Design of a minibinder against SixA

The target was the phosphohistidine phosphatase SixA from Pseudomonadota.

Target sequence: MKLIVMRHGEAEQWANSDAERQLTLRGQKDNTQVLTALLARHSPSLLCASPFVRAQQTAQRCSEMCKQPIITSSLLVPDAPIHSTLDWLRHVLEEQQTVMLVSHMPLVGELLGWLLGTEGEPLGTSEVRVVTMDVVEYGCALAEGRWIAAR

Starting binder sequence: SVEGFKRDVRTILSDFANAAIALAEKMKGKSLEEKLKILAKIKSVLGKTIAWLGRAMDRFERELRQ

Co-folded model of the target and the binder:
């Protein structure tokens, strides 16, 4: 099983609500740079994203490049209960060879930390991690790759 | 708190047990070499579990010293 986890790109600080904050121009450029490098080596069979606008915009860029439709999941919002997201992942990763998630801190850091057996993983905006595992259980993942935007 | 520490220990050991059992199920139908690789993965998860227990104990010790 392969899991690709991406934190959305840099977003504007102001919007009518947090869920509606849009990507900055920097965030859009960073996403394209990171996704170009990622998709040269990895091909997701399923693309899932948080309903928040910044995650949808990030996933839209990925969808255009890899030709996968976006599946929206409320289990990928910033404050989603980690064990609910893990239960869903167990189901999805048994059916799909390579799953990509577009989501937020702190959720993506806690998820990767639990899978890798660390205290949590710090992710910047537009950062991508690739992990592999035989089972979706504590500490069973191995780190296979990391992509960050160039500064 | 004592109750928080008990809960941490249960969670940590339960997560290890679930990982070890799920990995052991993956041994079915595998060669000896593949089974030994899976066993090495279980040992790796045990090391991570011991470190997590150690941190939980350190956190509880700090609480007791207040």
């Amino acid at each position: 099983m392969k899991l690709i986890v991406m934190r959305h790109g840099e977003a504007e600080q102001w919007a009518n609500s947090d869920a509606e904050r849009q990507l900055t121009l920097r965030g859009q450029k960073d996403n394209t740079q990171v996704l170009t490098a990622l998709l040269a080596r990895h091909s997701p069979s399923l693309l899932c994203a948080s309903p928040f606008v910044r995650a949808q915009q990030t996933a839209q860029r990925c969808s255009e490049m890899c030709k996968q439709p976006i599946i929206t999941s409320s289990l990928l919002v910033p404050d989603a209960p980690i064990h609910s997201t893990l239960d869903w992942l167990r189901h999805v990763l048994e059916e799909q060879q390579t799953v990509m998630l577009v989501s937020h801190m702190p959720l993506v850091g806690e998820l990767l930390g639990w899978l890798l057996g660390t205290e949590g993983e710090p992710l910047g905006t537009s950062e991508v991690r690739v992990v592999t595992m035989d089972v979706v259980e504590y500490g069973c993942a191995l780190a296979e790759g990391r992509w960050i935007a160039a500064r | 708190s004592v109750e928080g520490f008990k809960r941490d220990v249960r969670t940590i050991l339960s997560d290890f047990a679930n990982a070890a059992i799920a990995l052991a199920e993956k041994m079915k139908g595998k060669s000896l070499e593949e089974k030994l690789k899976i066993l090495a993965k279980i040992k790796s998860v045990l090391g991570k579990t011991i470190a997590w227990l150690g941190r939980a104990m350190d956190r509880f010790e700090r609480e007791l010293r207040q």

All structures and outcomes below were predicted computationally and have not been tested by experiment.

The predicted effect of Val45→Ile + Trp52→Phe on binding was strongly negative. Both original residues, on the binder's second helix, had packed against target Tyr138, and the new design could not be placed reliably on the target. A larger branched side chain and a smaller ring may have fitted poorly around the tyrosine, but their effects could not be separated.

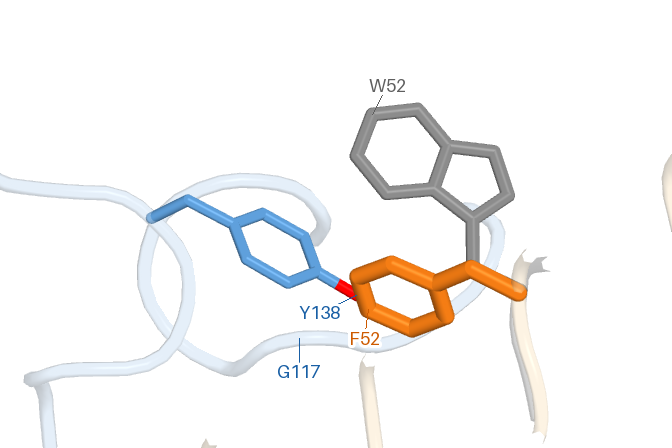
Trp52→Phe overlaid on the parent pose near target Gly117 and Tyr138, with the old side chain gray, the new one orange and target residues blue. These views use one predicted model apiece and draw its polar contacts as dashes; some don't hold up in repeat predictions, and the text doesn't count them.

Lys48→Arg, placed in the parent sequence, shifted predicted binding sharply for the worse. This second-helix lysine had hydrogen-bonded to the backbone of target Leu116 and Gly139 and packed against Leu116 and Tyr138. Arginine kept the charge but left the binding position uncertain, suggesting that the size and shape of the charged tip mattered.

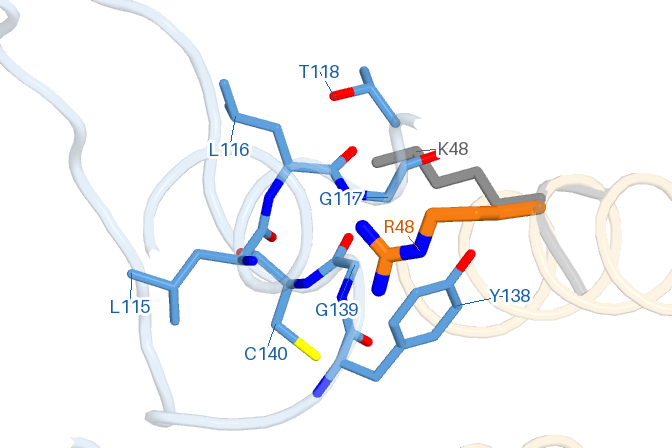
Lys48→Arg overlaid on the parent pose near target Leu116, Gly117, Tyr138 and Gly139.

Asp15→Phe + Thr49→Ile yielded a much looser binder in the prediction, with no dependable docking. Asp15, on the first helix, had hydrogen-bonded to target Trp114 and rested against both Trp114 and Tyr138, while Thr49, on the second, had only grazed Tyr138. Phenylalanine cannot make that hydrogen bond, though added bulk at either position could also have been responsible.

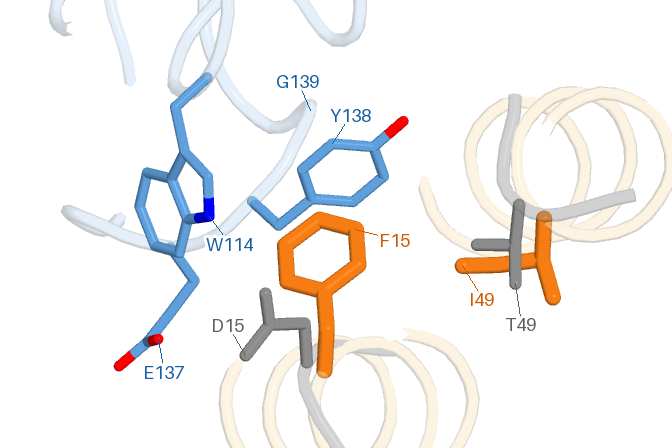
Asp15→Phe + Thr49→Ile overlaid on the parent pose near target Trp114 and Tyr138.

Lys41→Leu + Lys48→Glu appeared highly detrimental to predicted binding, and no convincing complex formed. Leucine could not replace the salt bridge from Lys41, on the second helix, to target Asp134. Glutamate, normally a hydrogen-bond acceptor, was ill suited to replace Lys48 as a donor to the target backbone. Either loss might have been enough.

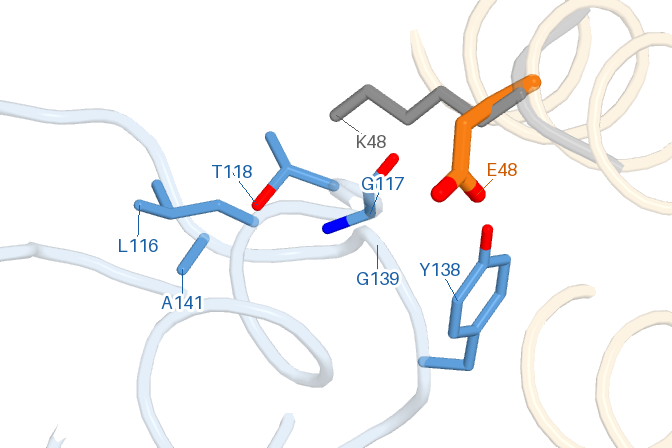
Lys48→Glu overlaid on the parent pose near target Leu116, Tyr138 and Gly139.

Where Leu23→Ser was made, predicted affinity fell steeply. The leucine, on the first helix, had packed against target Val135 and Cys140. The small, polar serine made no lasting contact, and the binder took up a different pose, suggesting that this hydrophobic patch helped hold it in position.

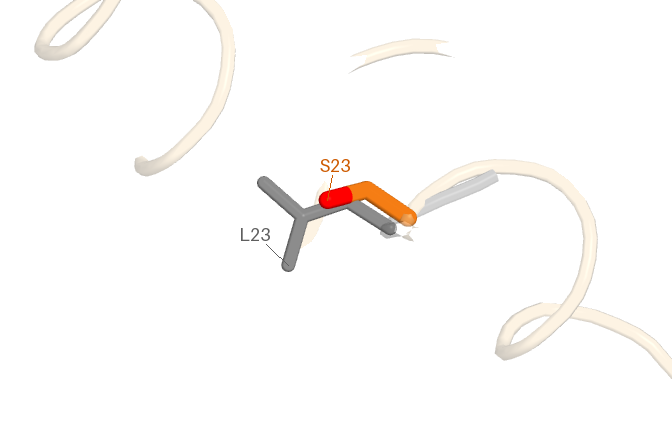
Leu23→Ser with the parent binder overlaid on the new pose, and no target residue close enough to draw.

With Arg55→Phe, the binder was predicted to bind far less avidly. Arg55, on the second helix, had lain against target Glu119 and formed a salt bridge with it. A neutral ring offered that carboxylate no opposing charge, which may explain why the binder found no well-defined position.

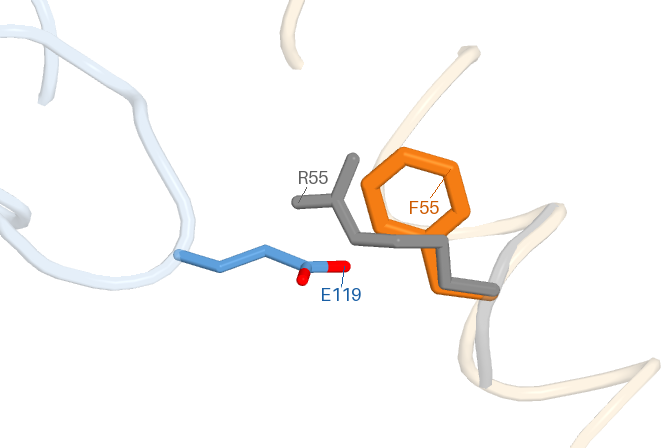
Arg55→Phe overlaid on the parent pose near target Glu119.

The effect of Gly54→Glu + Ala56→Ser on computed binding was positive, and this design became the parent sequence. Neither second-helix position touched the target consistently before or after, so the contacts did not explain the gain. Glutamate favors a helix more than glycine does and may have steadied this one, but neither change was tried alone.

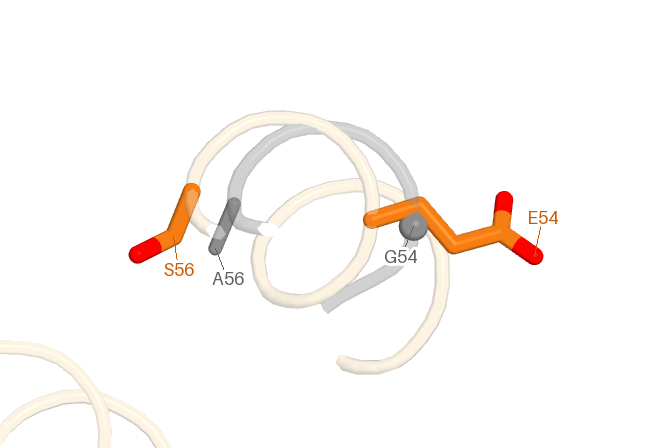
Gly54→Glu + Ala56→Ser, with no target residue close enough to draw.

Asp15→Ala + Leu23→Lys, introduced into the new parent sequence, shifted predicted binding very unfavorably and left the pose unresolved. Alanine removed the group that had hydrogen-bonded to target Trp114, while lysine put a charge where leucine had met target Val135 and Cys140. Both changes plausibly weakened the first helix's hold.

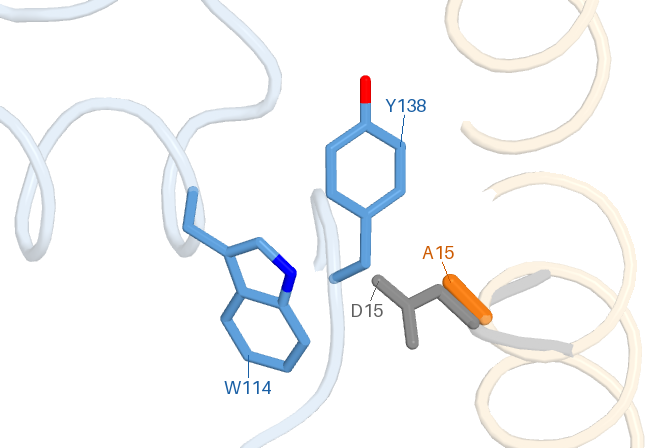
Asp15→Ala overlaid on the parent pose near target Trp114 and Tyr138.

Val45→Thr + Arg55→Lys yielded a far looser modelled binder, without a trustworthy pose. Val45 had packed against target Tyr138 and Gly139, and threonine, though similar in shape, was more polar. Lysine kept the charge of Arg55 but may have reached target Glu119 less well. Which change mattered more remained open.

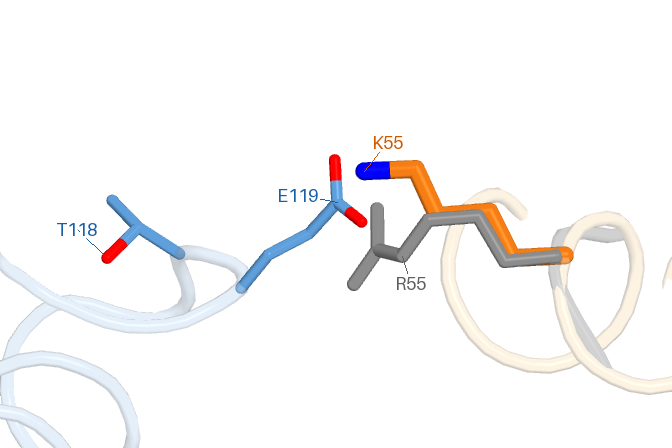
Arg55→Lys overlaid on the parent pose near target Thr118 and Glu119.

Leu32→Lys appeared inconsequential for predicted binding and was not carried forward. Neither side chain at this second-helix position stayed in contact with the target, which probably explained why swapping a hydrophobic residue for a charged one mattered so little.

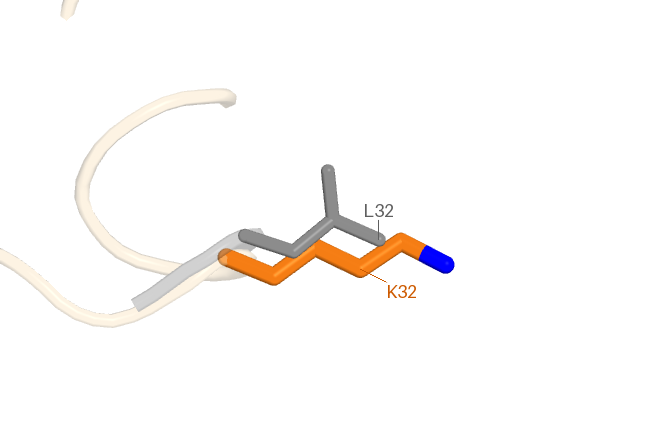
Leu32→Lys, with no target residue close enough to draw.

Where Asp15→Ser + Leu23→Ile was made, computed affinity slipped. Ser15 hydrogen-bonded to target Glu137 and the backbone of Tyr138, giving up the aspartate's bond to Trp114. Ile23 only brushed target Asp134, Val135 and Cys140, and binder Lys26 lost its packing on Val135. Binder Asn18 and Ala19 now met target Glu137, and binder Val45 met Cys140, but these contacts apparently did not compensate.

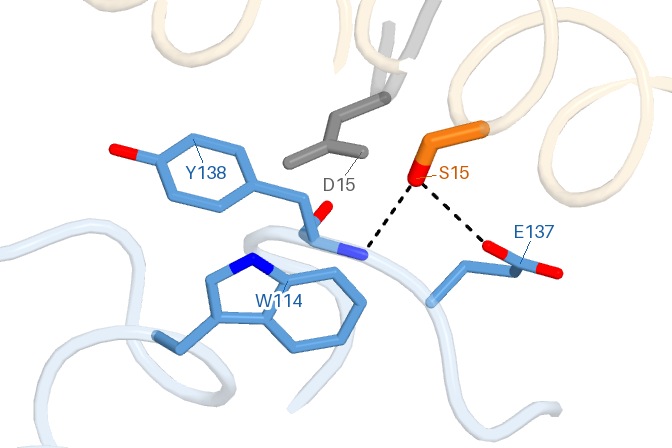
Asp15→Ser near target Trp114, Glu137 and Tyr138.

With Lys48→Gln, the binder was expected to bind much less avidly. Glutamine kept the hydrogen bond to the backbone of target Leu116 and the contacts with Gly117 and Tyr138, but lost the bond to Gly139 and the packing on Leu116. Binder Lys41 left its salt bridge with target Asp134, instead bonding to the Gly139 backbone and packing on Cys140. The shorter, neutral side chain seemed unable to bridge the two target loops as lysine had.

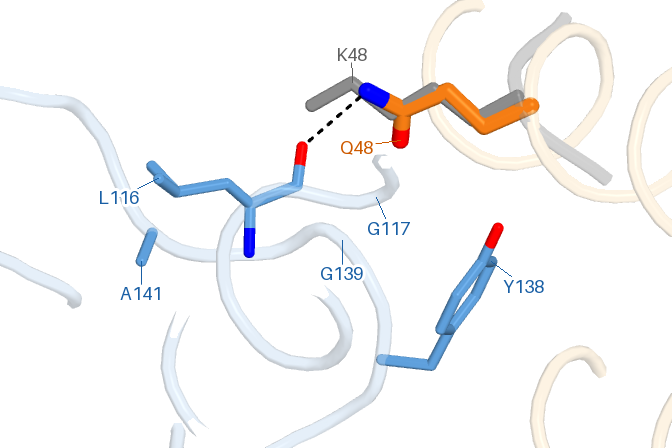
Lys48→Gln near target Leu116, Gly117, Tyr138 and Gly139.

The predicted effect of Trp52→Arg on binding was positive, and the change joined Glu54 and Ser56 in the parent sequence. Arginine packed against target Tyr138 as tryptophan had, while binder Lys48 lost its own packing on that residue. The contacts alone did not account for the gain. A flat, charged guanidinium group can lie well against an aromatic ring, and it may also have suited the acidic residues in this part of the target.

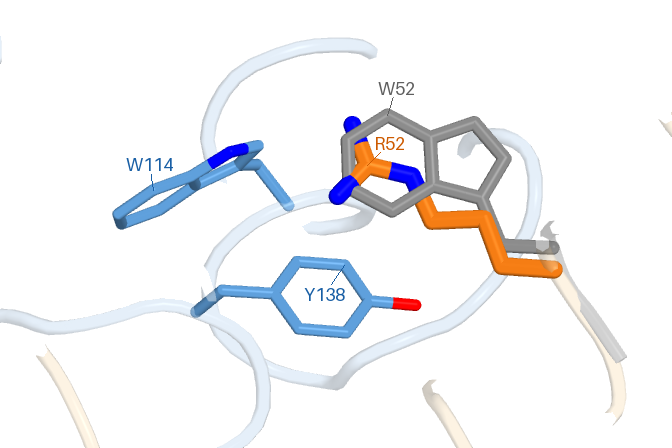
Trp52→Arg near target Trp114 and Tyr138.

Ala19→Gly + Leu23→Met, placed in this parent sequence, shifted modelled binding unfavorably. Position 19, on the first helix, touched the target only lightly either way. Met23 kept the packing on target Cys140 but not on Val135, and binder Asp15 lost its hydrogen bond and packing with target Trp114. Binder Val45 and Lys48 gained packing on target Cys140 and Gly139, respectively. A more flexible helix, a poorer hydrophobic fit or both may have caused the decline.

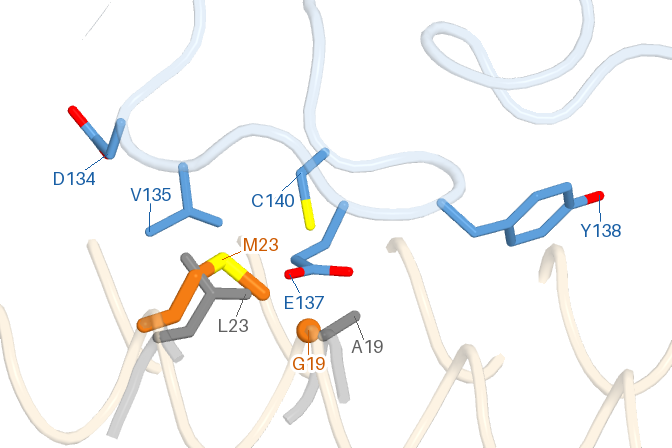
Ala19→Gly + Leu23→Met near target Val135, Glu137, Tyr138 and Cys140.

Lys48→Arg, applied now to the binder carrying Arg52, Glu54 and Ser56, yielded a looser predicted binder. This time the complex was defined: arginine hydrogen-bonded to the backbone of target Leu116 and packed on Gly117, but missed Gly139. Glutamine had lost the same bond, supporting the idea that lysine's compact ammonium group best served both loops at once.

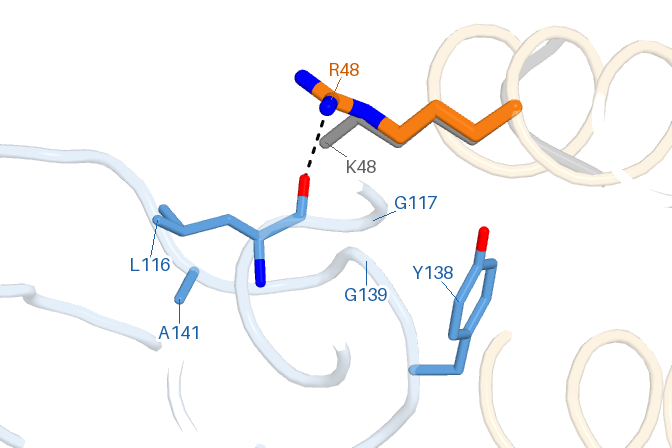
Lys48→Arg near target Leu116, Gly117, Tyr138 and Gly139.

Thr49→Phe appeared severely detrimental to computed binding. The ring packed against target Tyr138, which threonine had scarcely reached, and binder Lys48 gained packing on target Gly139. However, binder Asp15 lost both its hydrogen bond and its packing with target Trp114. The extra bulk may have displaced the first helix, trading an important contact for less useful ones.

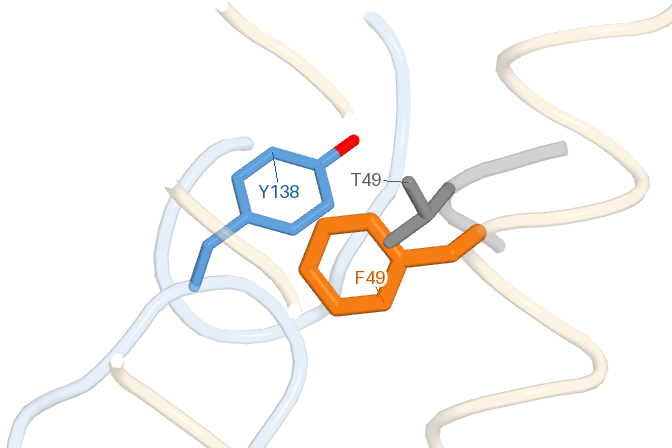
Thr49→Phe near target Tyr138.

The best design overall carried Trp52→Arg + Gly54→Glu + Ala56→Ser. It was predicted to bind far better than the starting binder, with a confidently modelled interface.

Final binder sequence: SVEGFKRDVRTILSDFANAAIALAEKMKGKSLEEKLKILAKIKSVLGKTIARLERSMDRFERELRQ

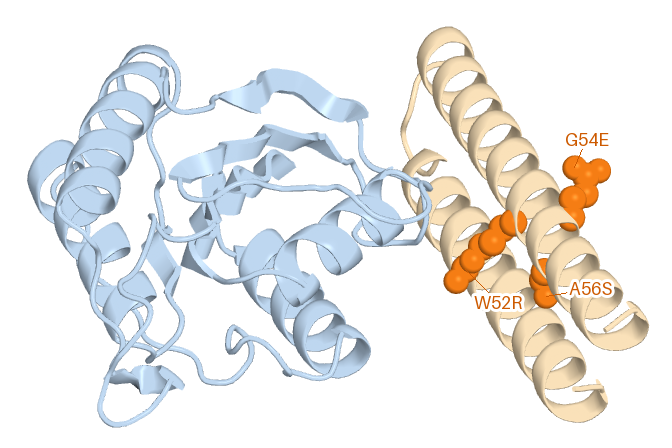
The whole final complex, with the target pale blue, the binder pale orange and the side chains that differ from the start shown as orange spheres.

The predictions favored a binder spanning the target's surface from Trp114 to Glu119 and from Asp134 to Cys140. On the binder's first helix, they favored aspartate at 15 to hydrogen-bond to target Trp114, although it was only ever replaced alongside another change. They also favored leucine at 23 against target Val135 and Cys140, with binder Ala22 and Lys26 adding packing on Val135.

On the second helix, the preferred side chains were positively charged, each with its own partner on the target: Lys41 with Asp134, Lys48 with the backbone of Leu116 and Gly139, Arg52 with the ring of Tyr138, and Arg55 with Glu119. Charge alone was insufficient at 48, where arginine did worse than lysine both times. Glu54 and Ser56 helped as a pair without lasting target contact.

The predictions argued against replacing Lys48, putting a small polar residue at 23, or placing phenylalanine at 49 or 55. New packing was generally not worth having when it came with the loss of the hydrogen bonds to target Trp114 or to the two loop backbones.